Our target in this talk is a bAvd-like domain-containing protein from bacteria, and the binder is a nanobody, a single antibody domain of 114 residues. I number both chains sequentially as shown, so the nanobody numbers follow no antibody scheme.

The target sequence: MRSYDTYKRIVDVTIDLPKRWKYGIGLSIEQSILSCLEELVMAKNAPRSLKAAYLIRASSHLEVTTLKMRLLLELKLANETKIFQIQANLEEIGRMLGGWLKSTQSL

The site we look at lies on the target's helices. It mixes greasy residues, such as Ile25, Leu67 and Leu71, with charged ones, such as Glu63, Lys68, Arg70 and Glu74.

The starting nanobody: QVQLQESGGGLVQAGGSLRLSCAASGSDSSLKGMGWYRQAPGKQREFVAISIEGGTYYAGSVKGRFTISRDNAKNTVYLQMNSLEPEDTAVYYCNVWRSFQQYWGQGTQVTVSA

Predicted starting complex, target first:
Amino acid sequence: MRSYDTYKRIVDVTIDLPKRWKYGIGLSIEQSILSCLEELVMAKNAPRSLKAAYLIRASSHLEVTTLKMRLLLELKLANETKIFQIQANLEEIGRMLGGWLKSTQSL
Amino acid sequence: QVQLQESGGGLVQAGGSLRLSCAASGSDSSLKGMGWYRQAPGKQREFVAISIEGGTYYAGSVKGRFTISRDNAKNTVYLQMNSLEPEDTAVYYCNVWRSFQQYWGQGTQVTVSA
């Protein structure tokens, strides 16, 4: 649920990018967050013994998404406030995934 | 946790070239982002270039002159700096990302004389 809301916020930023960036870095960002969502759905539905693999992949896609959002800021391609808010949401999701992964591995 | 070893800085004449290297250790997997920032005296640290999984990106001031590359097997990132100008004089910092945290090298001085 929270990841879907973050996806929507990301699309609000990428849709406003200049055309040449929209289909480059913009599409790349959208694909990364969508991949994260897909892995999360798989993790939710998987048997406990398989959840960790999906969560690790989701976390990797999430980290890459976060870096690409920062890149928009570094290249001055989007509103700073919107980027900051999205990054905060992504970092929070990352902490939640870390906790979920840890509980799944029961160490 | 991640340890960074930078090298390749120095003094060069305008128009010359340098190649910076940064090797990351203490990680058992490929890092998601490896890149370079720089800081000239009295100025804020600024973005130079980054290699993200599947793509490379540059600040406008260095695009076309600098090339970033990486060797994932060695967790090493390189910055080839061509057509150097005095305005490129700065301490160059390696920057890597792991688990939503940034790690910074100690920096290497690049000085471009007129």

This is our first reference. In its model, the first loop, CDR1, places Lys32 against target Ser60, Glu63 and Val64, with a hydrogen bond to Ser60. From CDR2, Ile50 and Tyr57 reach Leu71, Tyr57 also touches Ile25, and Ile52 lies over Leu67 and Lys68. In CDR3, Trp97 covers Leu67 and Arg70, the backbone of Ser99 hydrogen-bonds to Glu63, and Phe100 sits among Leu62, Glu63, Thr66 and Gly94. Two framework residues, Tyr37 and Phe47, contact Glu74, and Phe47 also meets Leu71.

Everything here, structures and outcomes alike, is computed from predicted interfaces; none of it has been measured. Each mutant is compared with the reference of the moment, and replaces it only if it is predicted to do better.

We begin with Lys32Asn/Arg98Lys, one mutation in CDR1 and one in CDR3. The predicted binding outcome, with the reference as the point of comparison, is a loss. In the reference, Lys32 holds Ser60 and packs on Glu63 and Val64, while Arg98 only grazes Glu63. The mutant's model does not place either new side chain reliably. Asparagine is shorter and uncharged, so it may give up some of lysine's reach, but the two mutations are not separated here. The reference stays.

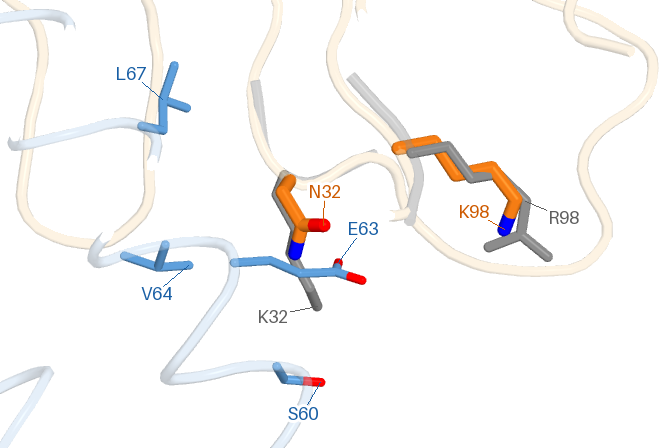
Close-up of Lys32Asn/Arg98Lys, old side chains in gray and new ones in orange, with target residues Ser60, Glu63, Val64 and Leu67 in blue. Dashes in these pictures mark polar contacts in a single prediction; some don't hold up in repeat predictions, and the text doesn't count them.

Next comes Ser99Trp, in CDR3. Predicted affinity: a decline from the reference. Ser99 meets Glu63 through its backbone, so the side chain is not what makes that bond. Even so, a tryptophan is far bulkier than a serine, and it may not fit where the loop runs this close to the target. The new contacts cannot be read with confidence. We keep the reference.

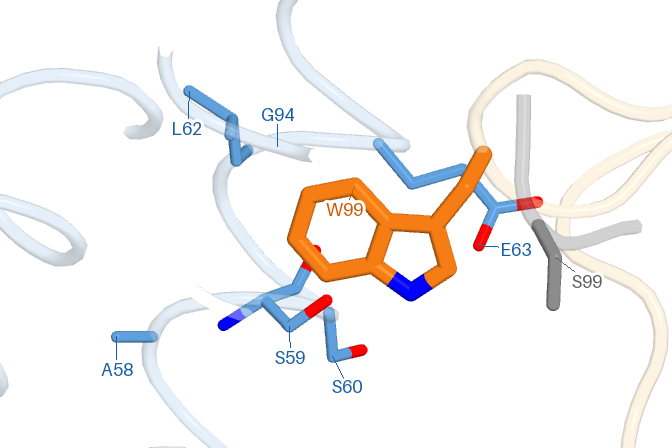
Close-up of Ser99Trp, laid onto the earlier design's pose, with target residues Ala58, Ser59, Ser60, Leu62, Glu63 and Gly94.

Back to CDR1 with Lys32Asp. With this mutation, the binder is predicted to hold the target less tightly. The lysine it replaces bonds to Ser60 and lies against Glu63 and Val64. Aspartate reverses the charge beside the target's negative Glu63, and repulsion is a likely reason for the drop, though the model leaves the new side chain's position uncertain. The reference is unchanged.

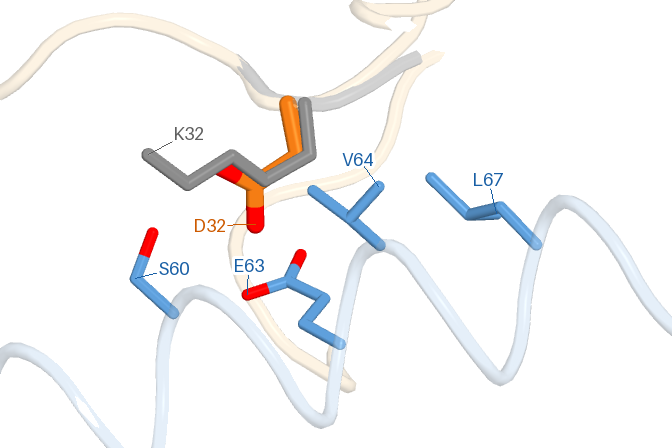
Close-up of Lys32Asp, laid onto the earlier design's pose, with target residues Ser60, Glu63, Val64 and Leu67.

Now Ser99Pro. The binder's predicted hold on the target loosens. Here the backbone bond to Glu63 is the contact at stake. Proline stiffens the chain and lacks the usual backbone N-H, which may disturb a contact made by the backbone itself; the model shows no dependable replacement. This mutant is set aside too.

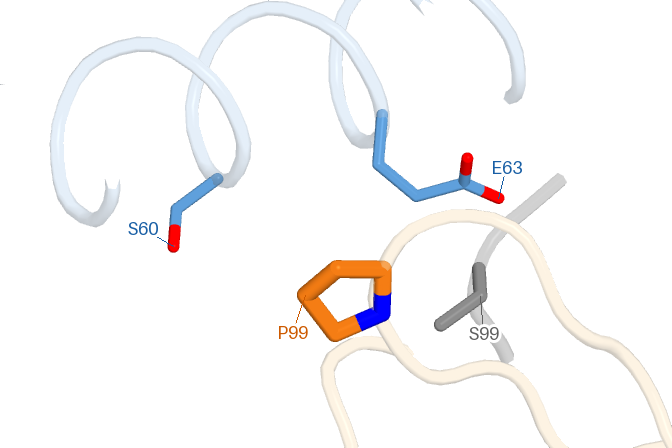
Close-up of Ser99Pro, with target residues Ser60 and Glu63.

The next mutant is Arg98Lys/Phe100Asn, two mutations in CDR3. The interaction is predicted to be essentially undisturbed. Lys98 keeps the positive charge and, like Arg98, just grazes Glu63. Phe100 had covered Leu62, Glu63, Thr66 and Gly94, whereas Asn100 makes only light contact with Glu63 and Thr66. That is a real loss of packing, and the contacts do not explain why the prediction holds level. A tie is not a gain, so the reference remains.

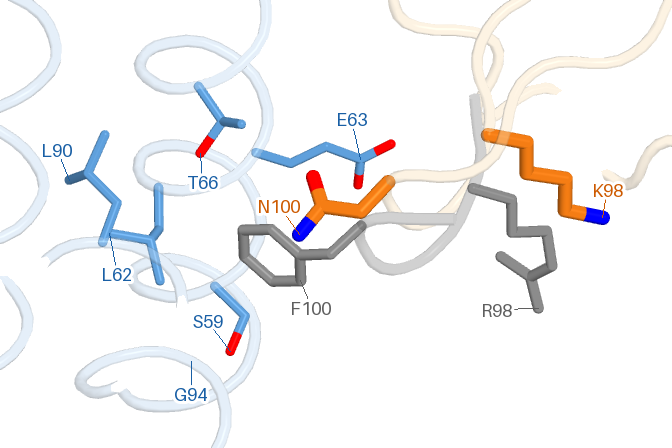
Close-up of Arg98Lys/Phe100Asn, with target residues Ser59, Leu62, Glu63, Thr66, Leu90 and Gly94.

With Gly33Asp, in CDR1, the interface with the target is predicted to become weaker. Glycine has no side chain, and here it just brushes target Leu67. Any larger residue must find room at this spot, and crowding is a plausible cause, although the model does not settle where the aspartate goes. The reference stands.

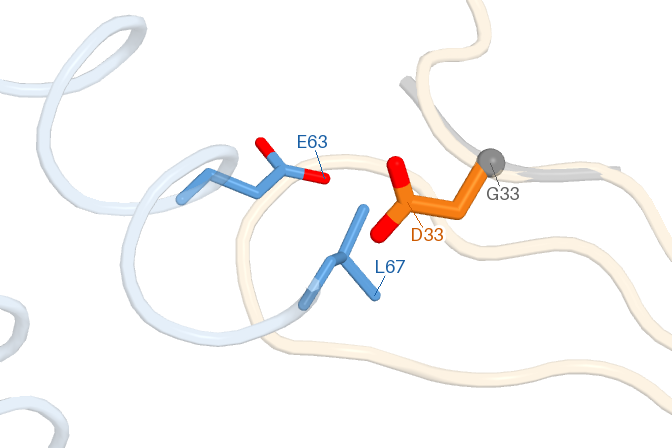
Close-up of Gly33Asp, laid onto the earlier design's pose, with target residues Glu63 and Leu67.

Then Tyr57Ile/Ser99Arg, joining CDR2 and CDR3. Against the reference, the predicted binding outcome is a loss. Tyr57 had rested on Ile25 and Leu71, and Ser99 had its backbone bond to Glu63. Isoleucine is still greasy but has no aromatic ring, which may cost some coverage. Neither new side chain is placed clearly, and the pair cannot tell us which mutation does the harm. We do not carry it forward.

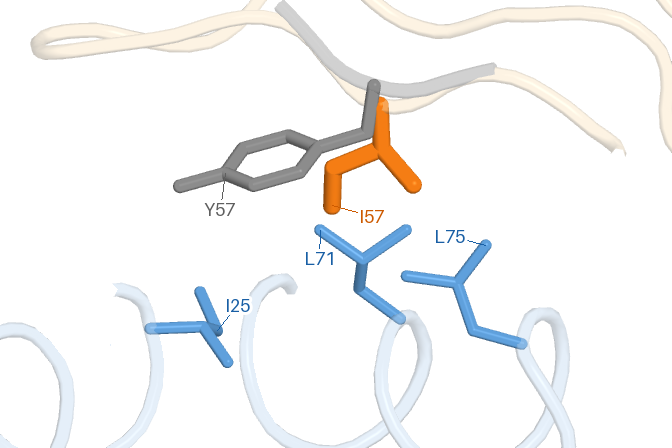
Close-up of the Tyr57Ile part of the mutant, laid onto the earlier design's pose, with target residues Ile25, Leu71 and Leu75.

Phe100Ser tests CDR3 with a single mutation. Predicted affinity: a decline from the reference. Phenylalanine fills the area around Leu62, Glu63, Thr66 and Gly94, and serine is too small to cover as much. That may be the cause, but Asn100 also gave up most of this packing and held level alongside Lys98, so lost contact alone is not the whole story. The reference is kept.

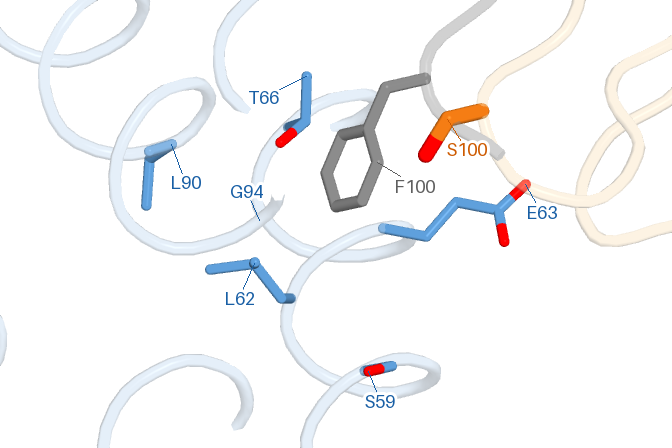
Close-up of Phe100Ser, with target residues Ser59, Leu62, Glu63, Thr66, Leu90 and Gly94.

In Ile50Asn/Ser99Arg, one mutation falls in CDR2 and the other in CDR3. This binder is predicted to bind the target less tightly. Ile50 had packed on Leu71, a greasy partner that a polar asparagine would probably suit less well. Ser99 had bonded to Glu63 through its backbone, and what Arg99 does instead is unclear. The blame cannot be divided between them, and the reference does not move.

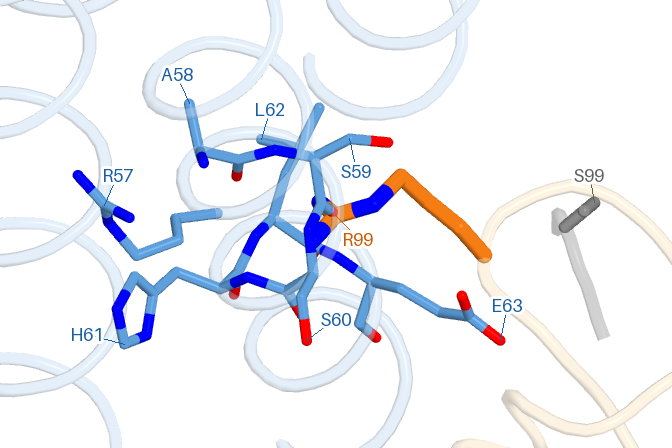
Close-up of the Ser99Arg part of the mutant, laid onto the earlier design's pose, with target residues Arg57, Ala58, Ser59, Ser60, His61, Leu62 and Glu63.

Arg98Gly/Phe100Glu changes two CDR3 positions at once. The predicted hold on the target loosens. Arg98 had touched Glu63 lightly, and Phe100 had packed on Glu63 and its neighbors. The pair removes a positive charge and adds a negative one near that glutamate, so repulsion may contribute. The model is too uncertain to show the new contacts, and the reference stays in place.

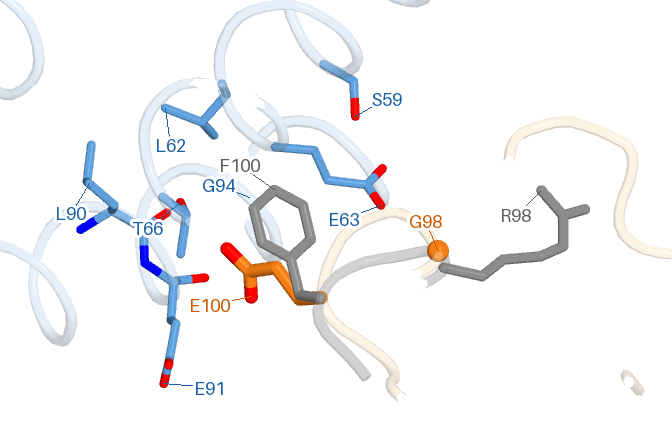
Close-up of Arg98Gly/Phe100Glu, laid onto the earlier design's pose, with target residues Ser59, Leu62, Glu63, Thr66, Leu90, Glu91 and Gly94.

Next is Gly33Met/Tyr57Leu, in CDR1 and CDR2. The interaction is predicted to be undermined. Gly33 brushes Leu67, and Tyr57 covers Ile25 and Leu71. Methionine brings bulk where there was none, while leucine drops the aromatic ring; either could hurt, and the mutant does not separate them. No new contact is modelled reliably. The reference remains as it was.

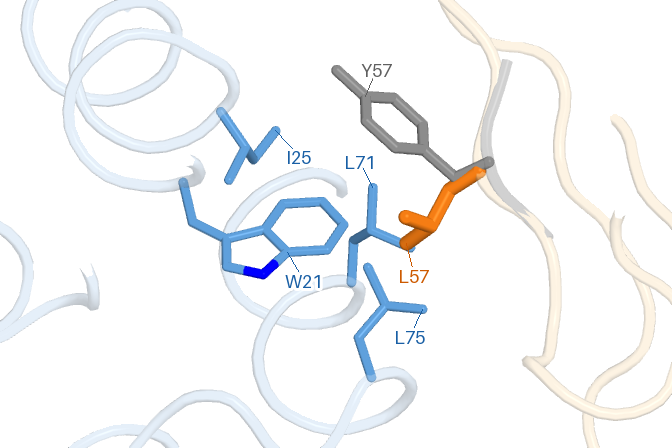
Close-up of the Tyr57Leu part of the mutant, laid onto the earlier design's pose, with target residues Trp21, Ile25, Leu71 and Leu75.

Now Trp97Phe, in CDR3. With this single mutation, the interface with the target is predicted to become stronger. Trp97 had packed on Leu67 and Arg70. Phe97 keeps Leu67, gives up Arg70, and picks up Glu63 and Thr66. Meanwhile the binder's Asn95 gains a hydrogen bond to Arg70, and its Gln102 now packs there. The smaller ring may leave room for these neighbors. This mutant becomes the reference.

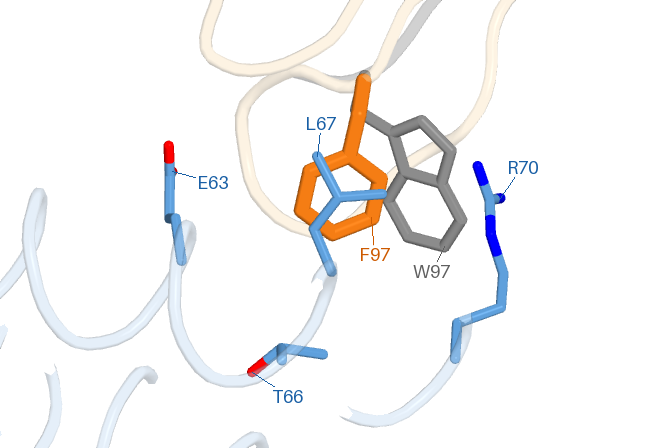
Close-up of Trp97Phe, with target residues Glu63, Thr66, Leu67 and Arg70.

From the new reference we make Tyr57Met/Phe97Met. The predicted binding outcome, against that reference, is a large loss. Tyr57 had covered Ile25 and Leu71, and Phe97 had covered Glu63, Thr66 and Leu67. Methionine is greasy but flexible, and trading away two aromatic rings at once may cost firm packing. Neither methionine is placed with confidence, and their effects stay entangled. The Phe97 design remains the reference.

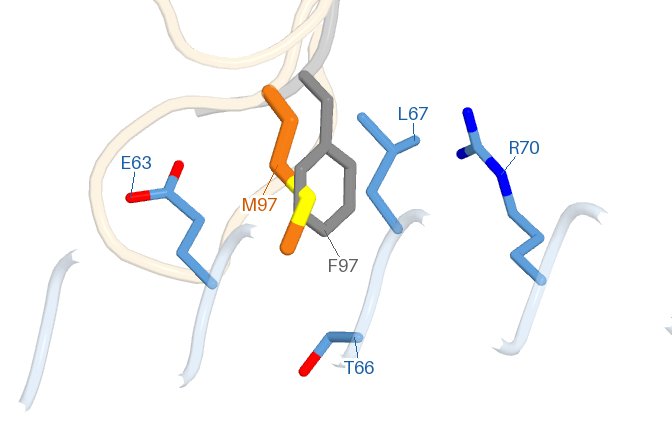
Close-up of the Phe97Met part of the mutant, with target residues Glu63, Thr66, Leu67 and Arg70.

Ser99Ile returns to the CDR3 backbone contact. Predicted affinity: a steep decline from the reference. Serine is small, and its backbone bonds to Glu63. Isoleucine is bulkier and branched close to the backbone, which may strain the loop there, but its modelled position is not dependable. The reference holds.

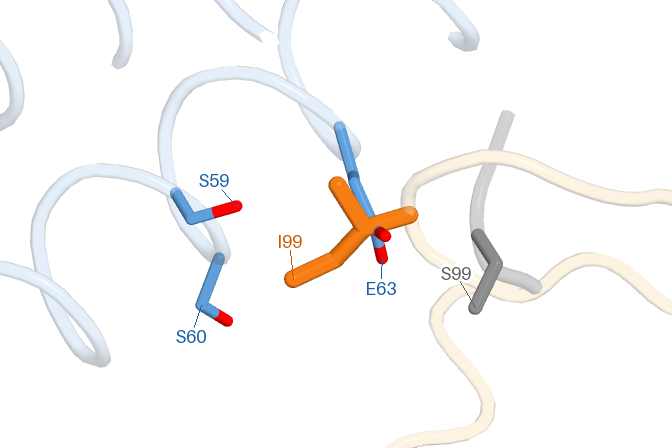
Close-up of Ser99Ile, laid onto the earlier design's pose, with target residues Ser59, Ser60 and Glu63.

Consider Lys32Ala/Gln102Asp, in CDR1 and CDR3. This binder is predicted to bind the target more tightly. Lys32 had bonded to Ser60 and packed on Ser60 and Val64; Ala32 keeps only a light touch on Val64. Gln102 had a hydrogen bond to Arg70, and Asp102 now forms a salt bridge with it. Phe100 also gains contact with Glu91. The new pairing of opposite charges may outweigh what Lys32 gave up, but the mutations were made together, so neither earns the credit alone. Both go into the new reference.

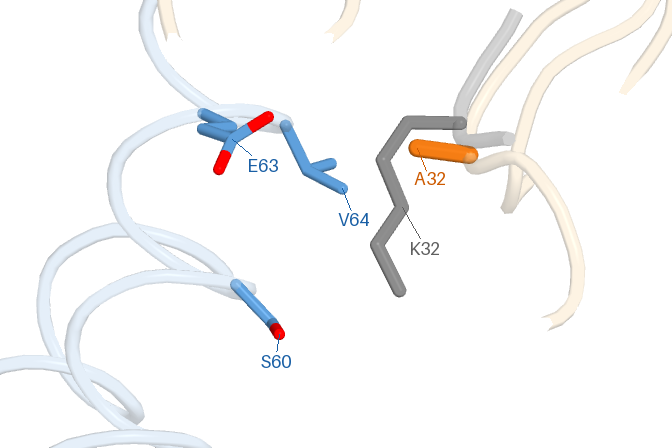
Close-up of the Lys32Ala part of the mutant, with target residues Ser60, Glu63 and Val64.

Gly55Ala adds a single methyl group in CDR2. The predicted hold on the target tightens. Neither Gly55 nor Ala55 has a steady contact with the target, so the contacts do not explain the gain. An indirect effect on the loop is possible, since alanine is less flexible than glycine. The mutation is carried forward.

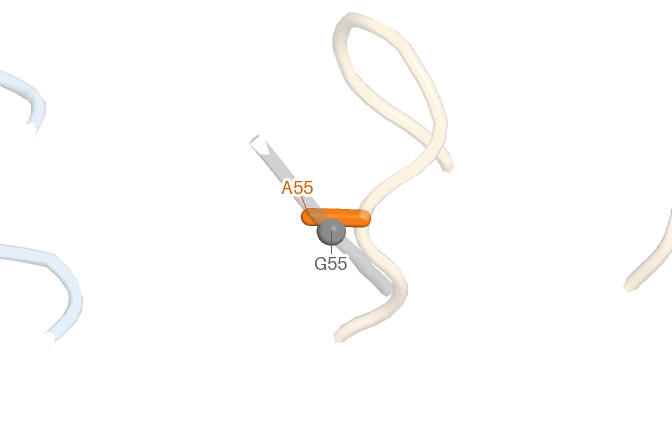
Close-up of Gly55Ala, where no target residue is close enough to be drawn.

On that reference we try Ile52Trp, also in CDR2. The interaction is predicted to be badly undermined. Ile52 packs on Leu67 and Lys68, and tryptophan is much larger, so it may not fit the same space. Its modelled position is unreliable, and the reference is retained.

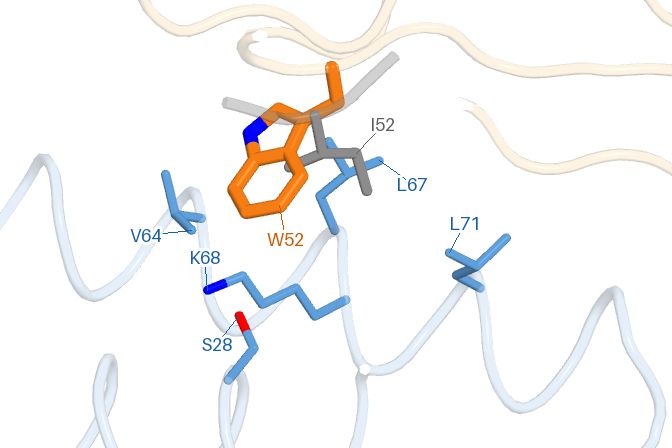
Close-up of Ile52Trp, with target residues Ser28, Val64, Leu67, Lys68 and Leu71.

The best design overall is therefore the one carrying Lys32Ala, Gly55Ala, Trp97Phe and Gln102Asp, predicted to be far better than the start, with moderate confidence in its modelled interface: QVQLQESGGGLVQAGGSLRLSCAASGSDSSLAGMGWYRQAPGKQREFVAISIEGATYYAGSVKGRFTISRDNAKNTVYLQMNSLEPEDTAVYYCNVFRSFQDYWGQGTQVTVSA

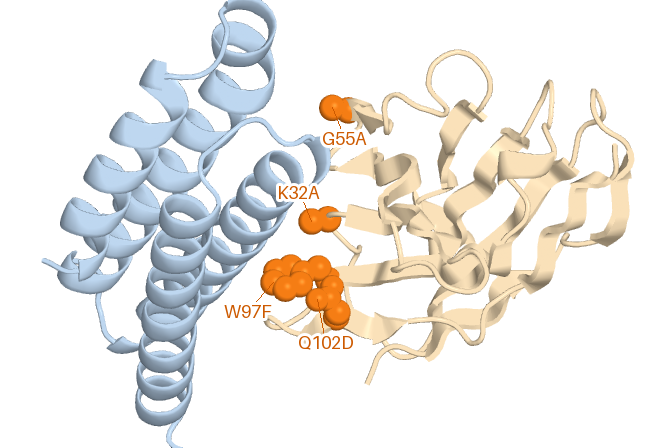
The whole final complex, target in pale blue and binder in pale orange, with the side chains that differ from the start as orange spheres.

So what does this target want from a binder? The predictions favor a greasy center with well-matched charges around it. In CDR2, Ile50 and Ile52 cover Leu67, Leu71 and the side of Lys68. Keep Ile52 at its present size, since tryptophan fares far worse there; a polar residue at 50 looks doubtful, though it was tried only beside Ser99Arg. Tyr57 covers Ile25 and Leu71, and every mutant that loses its ring does worse, always with a second mutation present.

In CDR3, position 97 favors phenylalanine over tryptophan, while methionine looks poor in its one paired test. Ser99 is best left alone: tryptophan, proline and isoleucine each do worse on their own, and arginine does so in both of its pairs. At 100, phenylalanine is the safer choice over serine, but the level result with asparagine keeps that lesson tentative. An acid at 102 suits Arg70, with the caution that it arrived together with Ala32. In the final model, Arg98 pairs with Glu63, and Glu53 pairs with Lys68, which supports matching charges here.

In CDR1, the predictions advise against an acid at 32, near Glu63, and against filling the space at Gly33. Alanine at 32 is acceptable at least alongside Asp102. Tyr37 and Phe47 still contact Glu74 in the final model, but neither was varied, so their importance remains an open question.